User: The target is a bacterial two-component system response regulator: MSAKEKTILIVDDELEVSELFSEMLTLVGFQVRSSHHYQHAIESINTSPPDGIVLDVMMPETSGLEVLNFVRKHPIYRDIPVVIVSSKGFPVDIDNGVKAGANIYLTKPVSFPDLTRAVQNALQASR
The starting binder is a nanobody: DVQLVESGGGLVQPGGSLRLSCAASESLSSINGVAWYRQGPGEQRELVAVIFSVGRKDYADSVKGRFTISRDNAKNMVYLLMSNLRPEDTAVYYCNRNPNAPWGQGTQVTVSS

The two are predicted to dock like this:
Amino acid sequence: MSAKEKTILIVDDELEVSELFSEMLTLVGFQVRSSHHYQHAIESINTSPPDGIVLDVMMPETSGLEVLNFVRKHPIYRDIPVVIVSSKGFPVDIDNGVKAGANIYLTKPVSFPDLTRAVQNALQASR
Amino acid sequence: DVQLVESGGGLVQPGGSLRLSCAASESLSSINGVAWYRQGPGEQRELVAVIFSVGRKDYADSVKGRFTISRDNAKNMVYLLMSNLRPEDTAVYYCNRNPNAPWGQGTQVTVSS
């Protein structure tokens, strides 16, 4: 019920993955926007800050961690919850994502309940 | 706004089967995933099965192995085949693509001896 008014920005360069995640989050009541590269993601955040971000750190040309760094260093956006979703699942990768400021780190492939629960938990913890 | 209309509910004994139908007013190929939800007496609505646009399916743990969701894009239909029904499956069943969009009237499933 209350999740229906929260907006999630998905930052992932893989269109099919982004569409699947959008379907998952929509079915549990989120509004969803997508960006497929760094500059577009930054513009989207600046235009209308989301309530949470789902972020793939493995993007061509620019690391998704640069989006996270932008958010965490910003005086207004720095507390926006960020869930990393990445094919890199070694403990060092997870630790690096968390040290960079991610609230939750998920390893691809991601199940429907794991993604939706992670986003919901990240939004609750940021209160 | 795509309208989704549920049908196929009824009274069934424990262990029985029913197939629910979800008819879409527009082409299903133009909409994202579709899910079945249910609401029992005095309970909150819960998601029980989903079929995504790419064909992947997911189920709530309580119905895995007993329910099967399927999609027929040519007929604009989504189905929920319910097998080995239990009294706790008694609920009004709804299909929707976005829980923030309007809900249909639903279809009542009653499992009772």
């Amino acid at each position: 019920m209350s999740a229906k008014e929260k907006t999630i920005l998905i930052v992932d360069d893989e269109l099919e993955v982004s569409e699947l995640f959008s379907e998952m989050l929509t079915l549990v009541g989120f509004q969803v926007r997508s960006s497929h590269h760094y500059q577009h993601a930054i513009e989207s955040i600046n235009t209308s800050p989301p309530d949470g971000i789902v972020l793939d750190v493995m993007m061509p040309e620019t690391s998704g961690l640069e989006v996270l760094n932008f958010v965490r260093k910003h005086p207004i956006y720095r507390d926006i919850p960020v869930v990393i979703v990445s094919s890199k699942g070694f403990p060092v990768d997870i630790d690096n994502g968390v040290k960079a400021g991610a609230n939750i780190y998920l390893t691809k492939p991601v199940s429907f309940p794991d993604l939706t629960r992670a986003v919901q938990n990240a939004l609750q913890a940021s209160r | 706004d795509v309208q989704l209309v549920e049908s196929g509910g009824g009274l069934v004994q424990p262990g029985g089967s029913l197939r629910l139908s979800c008819a879409a007013s527009e082409s299903l190929s133009s909409i994202n995933g579709v899910a079945w939800y249910r609401q029992g007496p005095g309970e909150q609505r819960e998601l029980v099965a989903v079929i995504f646009s790419v064909g992947r399916k997911d189920y709530a743990d309580s119905v895995k192995g007993r329910f099967t969701i399927s999609r027929d894009n040519a007929k604009n239909m989504v189905y929920l085949l319910m097998s080995n029904l239990r009294p706790e499956d008694t609920a009004v069943y709804y299909c929707n693509r976005n829980p923030n969009a309007p809900w249909g009237q639903g279809t009542q499933v009653t499992v009772s001896s």
How does it sit on the target?

Expert: It rests mainly against helices. With each chain numbered sequentially, not by an antibody scheme, binder Phe52 in CDR2 lies against target Leu20, Glu23, Met24, Leu27 and Phe112. Binder Gly33 and Ser53 hydrogen-bond to target Glu23, while CDR3 covers target Thr26 through Gly29. All structures and outcomes here come from computation, not experiment.

User: Does Ala35Val/Ser53Tyr/Asn98Gly improve binding over the starting design?

Expert: No, predicted binding declines sharply. Originally, Ala35 in CDR1 grazes target Leu27, Ser53 bonds to target Glu23 through backbone and side chain, and Asn98 rests on target Thr26. The candidate has no reliable pose. Tyrosine may be too long to replace serine's bond, but no substitution can be blamed individually.

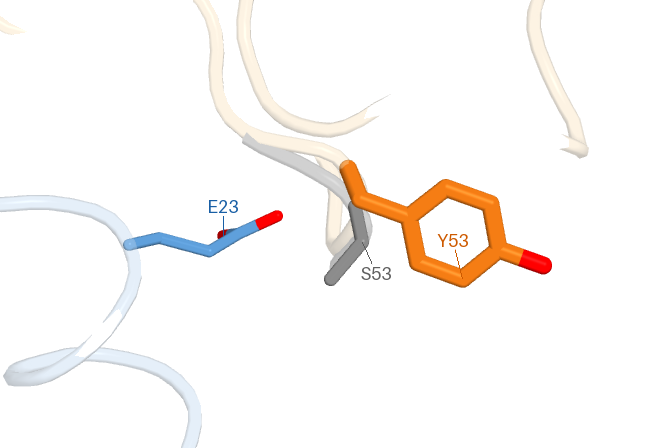
Ser53Tyr beside target Glu23, with the old side chain gray, the new one orange and the target blue. In every panel, a dashed line is a polar contact in that particular model; the description keeps to bonds found in a majority of the models.

User: Would Asn98Met bind less well than the starting design?

Expert: Yes, it is predicted to bind less well. Asn98 in CDR3 lies against target Thr26, and with the longer, nonpolar methionine the binder cannot be placed confidently, so the cause is uncertain.

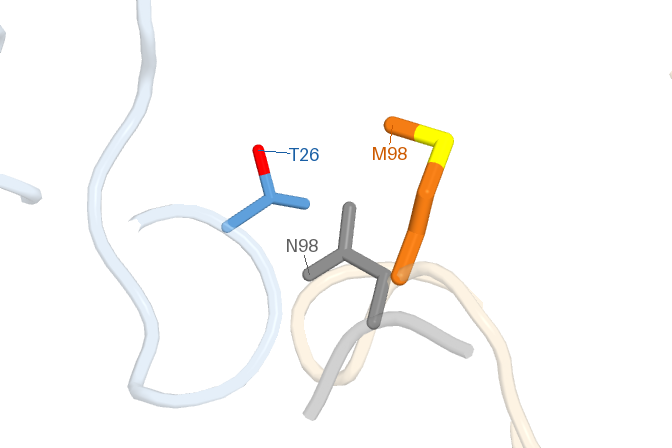
Asn98Met beside target Thr26.

User: Would Phe52Tyr/Asn100Asp count as affinity maturation?

Expert: No, it greatly erodes predicted affinity, and no dependable pose emerges. Tyrosine adds a hydroxyl where Phe52 meets a largely hydrophobic patch, and aspartate adds charge where Asn100 bonds to the backbone of target Gly29. Either could be costly.

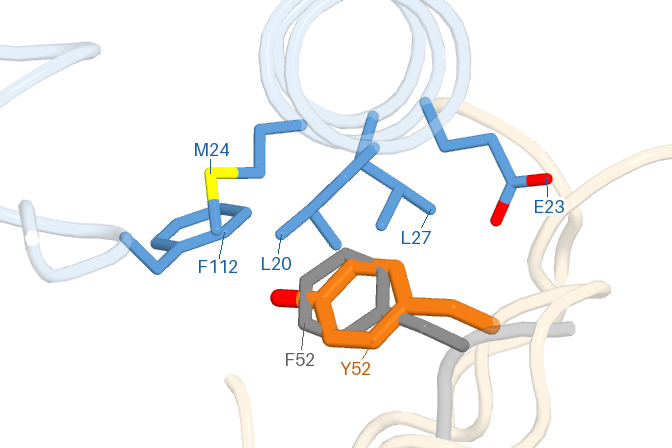
Phe52Tyr among target Leu20, Glu23, Met24, Leu27 and Phe112.

User: I'm deciding whether to order Gly33Ser/Phe52Trp/Arg56Lys. Does it bind better or worse?

Expert: Worse; modelled binding drops. In the starting design, Gly33 bonds through its backbone to target Glu23, Phe52 fills the central patch, and Arg56 skims its edge. Larger side chains at binder positions 33 and 52 might crowd the interface, though there is no trustworthy pose to confirm it.

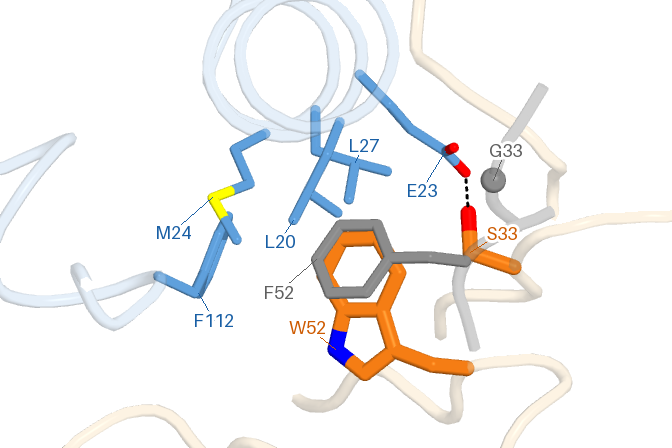
Phe52Trp and Gly33Ser with target Leu20, Glu23, Met24, Leu27 and Phe112.

User: What is the net effect of Asn98Thr?

Expert: A large predicted loss, with no settled pose. Threonine is polar, like asparagine, but branches near the backbone, so polarity alone seems insufficient beside target Thr26.

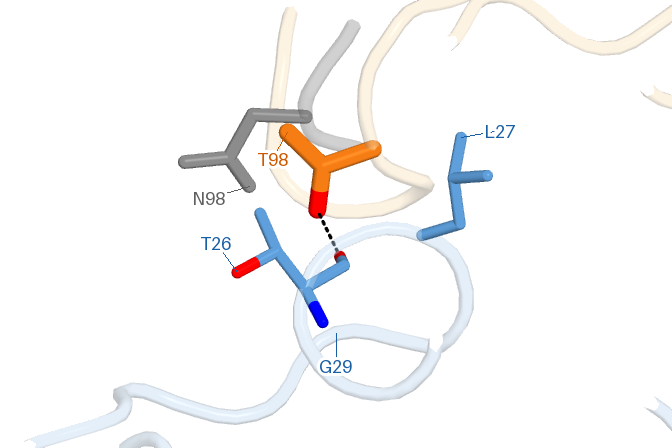
Asn98Thr near target Thr26, Leu27 and Gly29.

User: Does Asn100Asp alone improve binding?

Expert: No, computed binding falls steeply, and the pose becomes uncertain. Asparagine's amide can donate a hydrogen bond to the backbone of target Gly29, whereas aspartate's carboxylate cannot, which plausibly explains the loss. This substitution could also account for the earlier paired result, leaving Phe52Tyr's own effect unknown.

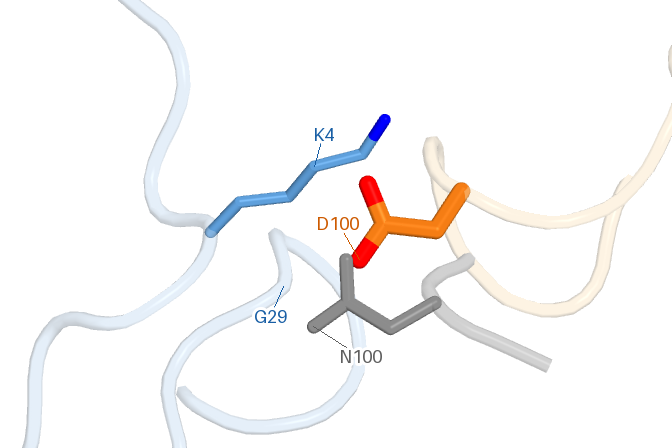
Asn100Asp near target Lys4 and Gly29.

User: Would Arg97Lys bind less well than the starting design?

Expert: Yes, far less well in the prediction. Arg97 in CDR3 only brushes target Thr26 and Leu27, and lysine keeps its charge, yet the candidate finds no convincing pose. Those faint contacts do not explain the loss.

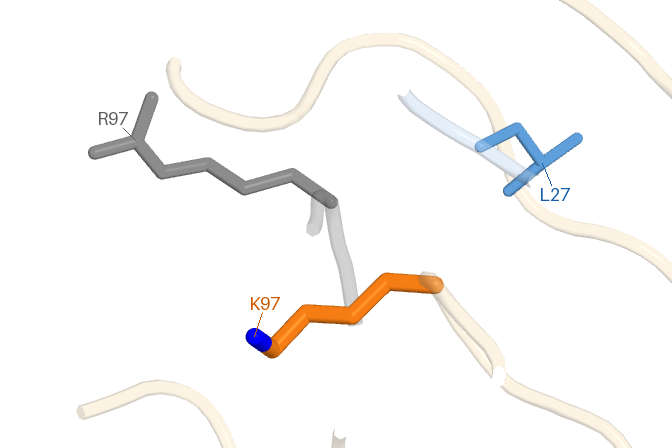
Arg97Lys near target Leu27.

User: Is Asn32Tyr/Pro99Val an affinity-maturing change?

Expert: Yes, predicted affinity improves, making this the current lead. Pro99 lies against target Leu27, Val28 and Gly29; Val99 keeps the Val28 contact and forms a backbone-to-backbone hydrogen bond with Leu27. Valine has the backbone NH that proline lacks, a plausible reason for the gain, although the substitutions are not tested separately. Tyr32 touches target Glu23 more lightly than Asn32.

Elsewhere, binder Ala35 settles onto target Leu27, and binder Asp58 bonds to the backbone of target Phe112. Binder Tyr37 and Phe52 lose their contacts with target Leu27, and binder Asn98 eases off target Thr26.

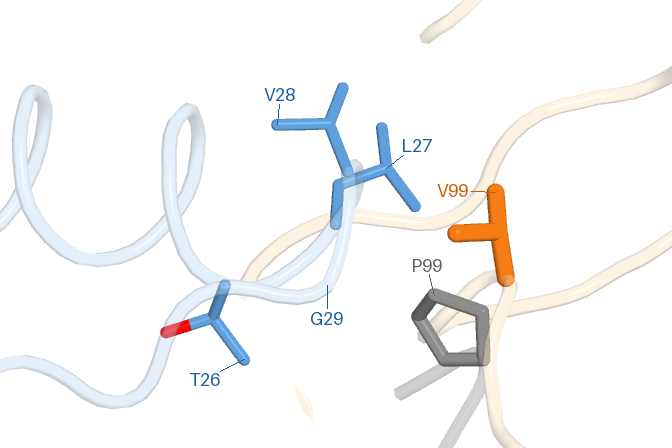
Pro99Val alongside target Thr26, Leu27, Val28 and Gly29.

User: Does Asn98Asp/Val99Pro bind better or worse than the current lead?

Expert: Much worse, by prediction. Proline recovers its old contacts but gives up the backbone bond to target Leu27, while Asp98 brings a charge against target Thr26. Binder Tyr37 and Phe52 regain target Leu27, but binder Asp58 and Asn100 lose bonds to target Phe112 and Glu5, respectively. This fits a useful role for Val99, though the aspartate may also hurt.

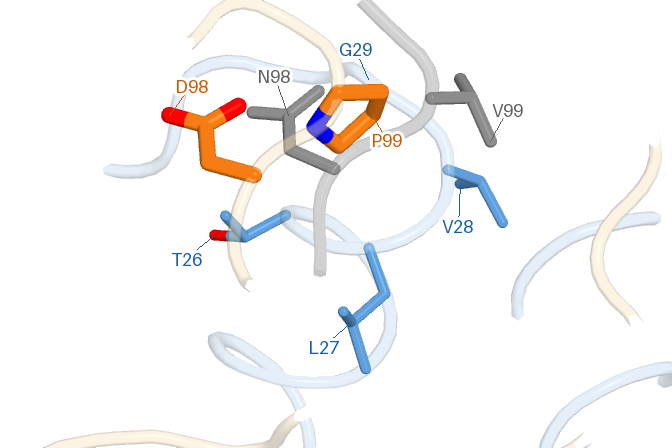
Val99Pro and Asn98Asp alongside target Thr26, Leu27, Val28 and Gly29.

User: What is the net effect of Val50Ile/Asn98Ser on the current lead?

Expert: A net loss in predicted binding. Ile50 keeps valine's contact with target Phe112 and reaches Leu27, while Ser98 bonds to the backbone of target Thr26, which Asn98 only grazes. However, binder Ala35 loses target Leu27, and binder Asp58 loses its bond to target Phe112. New local contacts need not improve the whole interface.

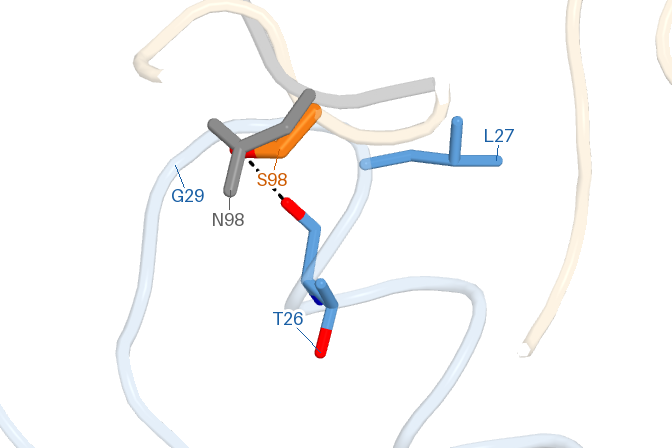
Asn98Ser near target Thr26, Leu27 and Gly29.

User: Does Tyr32Asp/Phe52Ile/Asp58Gly improve on the current lead?

Expert: No, expected binding declines severely, with no reliable pose. The candidate removes the central Phe52 ring and the Asp58 side chain that bonds to target Phe112, and puts negative charge near target Glu23. Lost contacts and repulsion could both contribute.

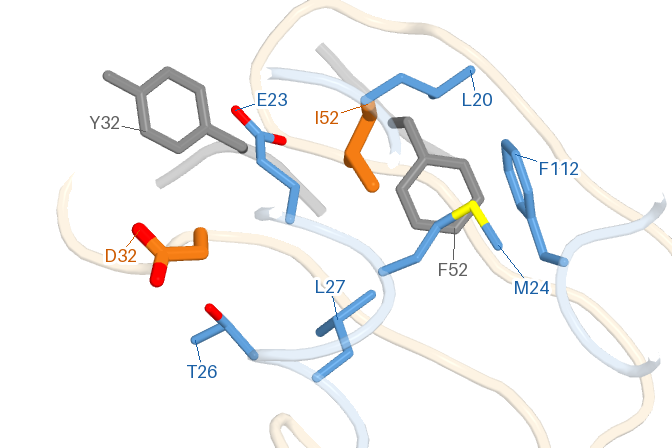
Phe52Ile and Tyr32Asp with target Leu20, Glu23, Met24, Thr26, Leu27 and Phe112.

User: Would Phe52Met bind less well than the current lead?

Expert: Yes, modelled binding is weaker. Methionine meets the same target residues, Leu20, Glu23, Met24 and Phe112, and binder Asp58 even gains contact with target Pro113. A rigid, flat ring probably fills this patch better than a flexible chain.

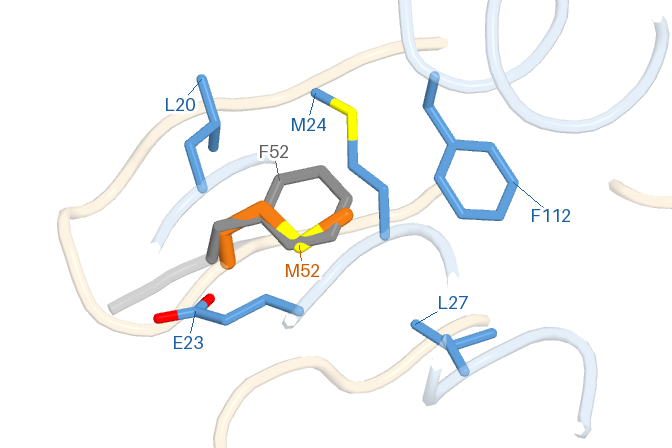
Phe52Met among target Leu20, Glu23, Met24, Leu27 and Phe112.

User: Would Arg56Leu mature affinity?

Expert: Yes, computed affinity rises, and this becomes the current lead. Arg56 in CDR2 bonds to the backbone of target Val110; leucine instead nestles against target Leu20. Binder Asp58 also loses its bond to target Phe112, so extending the hydrophobic contact appears to outweigh the lost hydrogen bonding.

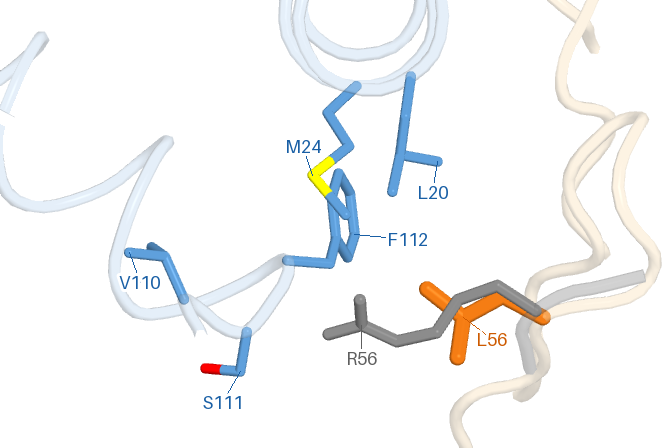
Arg56Leu near target Leu20, Met24, Val110, Ser111 and Phe112.

User: If I order Tyr32Asn/Phe52Asn/Ser53Phe, should I expect better or worse binding than the current lead?

Expert: Far worse; predicted binding drops steeply, with no dependable pose. Tyr32 only grazes target Glu23, but Asn52 puts a small polar group in place of the ring covering the hydrophobic patch, and Phe53 cannot make serine's side-chain bond to target Glu23. Either of those two could explain the drop.

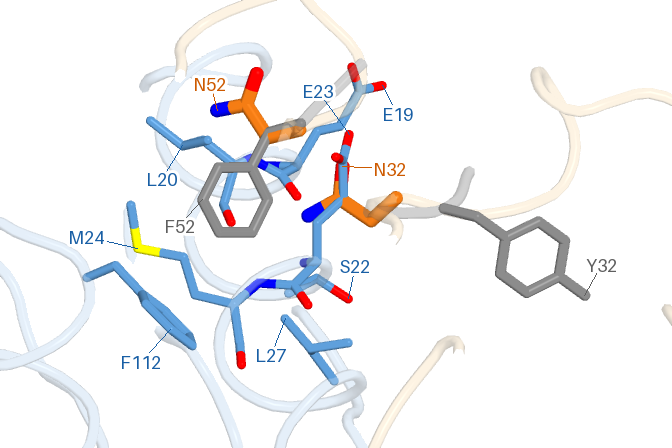
Phe52Asn and Tyr32Asn laid onto the earlier design's pose, near target residues including Leu20, Glu23, Met24 and Phe112.

User: What is the net effect of Ile31Arg/Val54Ala/Lys57Thr?

Expert: A net gain in predicted binding, and all three substitutions join the current lead. Arg31 in CDR1, like isoleucine, only brushes target Glu23. In CDR2, Ala54 gives up valine's faint contact with target Leu20, and neither Lys57 nor Thr57 steadily touches the target. Arginine might offer some attraction to the glutamate, but the contacts do not explain the gain.

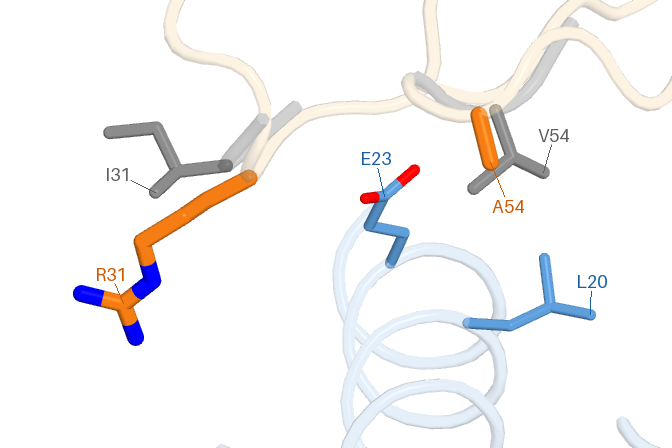
Ile31Arg and Val54Ala near target Leu20 and Glu23.

User: Does Arg31Lys/Ala35Met improve on the current lead?

Expert: No, predicted binding falls sharply. Lys31 grazes target Glu23 as arginine does, and Met35, like alanine, meets target Leu27. Binder Gly33 regains target Glu23 and binder Phe52 regains target Leu27, but binder Val50 loses Leu27. The bulkier methionine may disturb the fit, though its effect is not isolated.

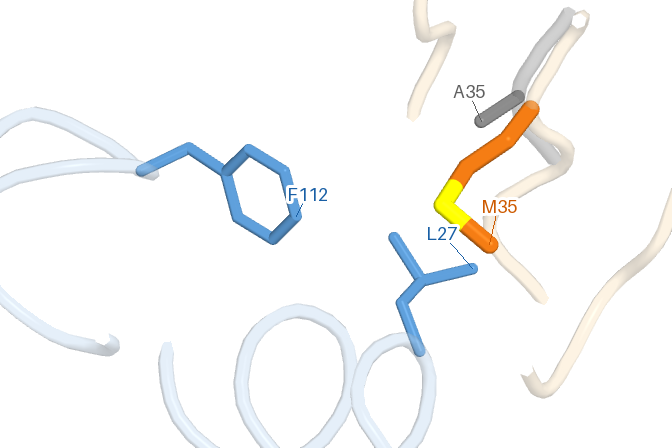
Ala35Met near target Leu27 and Phe112.

User: Would Leu28Ile/Ser30Arg/Ala101Leu bind less well than the current lead?

Expert: No, predicted binding is on a par, so the lead stays. Binder positions 28 and 101 make no lasting contact with the target before or after, and Arg30 loses only serine's faint touch on target Glu23.

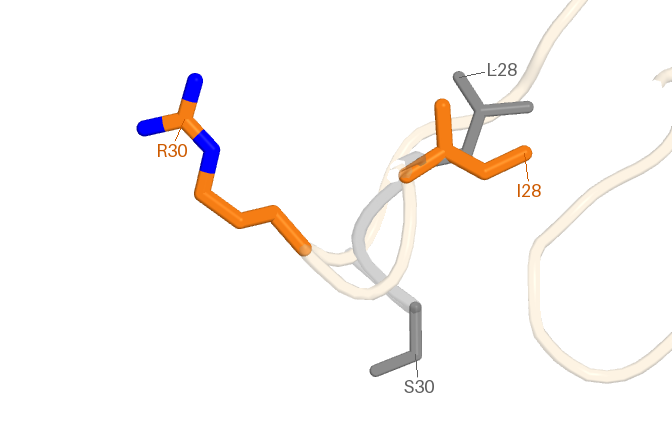
Ser30Arg and Leu28Ile, with the old binder laid onto the new pose and no target residue close enough to draw.

User: Would Ser29Leu/Ser30Arg/Ala101Leu mature affinity?

Expert: No, predicted affinity stays about flat, and the candidate is not carried forward. Of the old residues, only Ser30 grazes the target, and none of the new ones holds a contact.

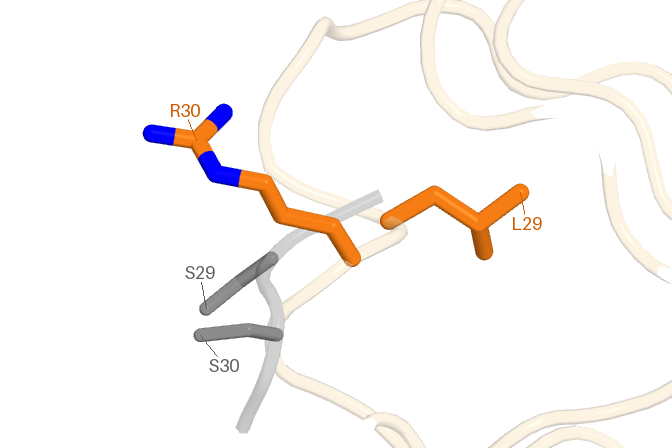
Ser30Arg and Ser29Leu, with no target residue close enough to draw.

User: Which design is best overall?

Expert: The one carrying Ile31Arg/Asn32Tyr/Val54Ala/Arg56Leu/Lys57Thr/Pro99Val, which has a confidently modelled interface and is predicted to bind far better than the start.
Its sequence is: DVQLVESGGGLVQPGGSLRLSCAASESLSSRYGVAWYRQGPGEQRELVAVIFSAGLTDYADSVKGRFTISRDNAKNMVYLLMSNLRPEDTAVYYCNRNVNAPWGQGTQVTVSS

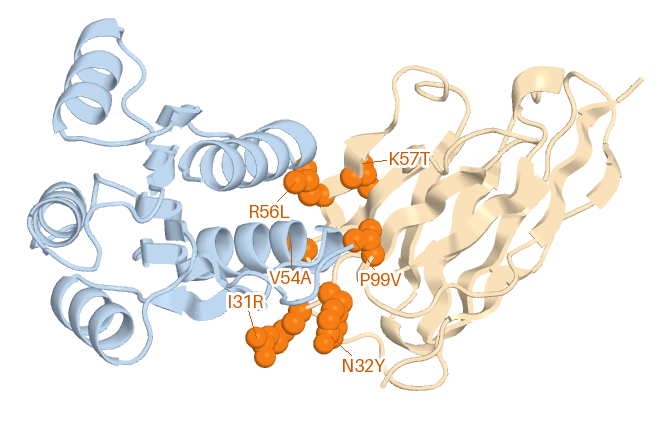
The final complex, with the target pale blue, the binder pale orange and side chains that differ from the start as orange spheres.

User: What does this target want from a binder?

Expert: The predictions favor hydrophobic cover for its helices: binder Phe52 against target Leu20, Met24 and Phe112, supported by binder Leu47, Val50 and Leu56, with a small Ala35 against target Leu27. Around that core, they favor specific hydrogen bonds: binder Ser53 to target Glu23, the backbone of binder Val99 to that of target Leu27, and binder Asn100 to target Glu5 and Gly29.

They disfavor methionine at binder position 52, aspartate at 100, lysine at 97, and methionine or threonine at 98. Bulky residues at 35 or 53 and proline at 99 also look unfavorable, though that evidence comes only from combined substitutions.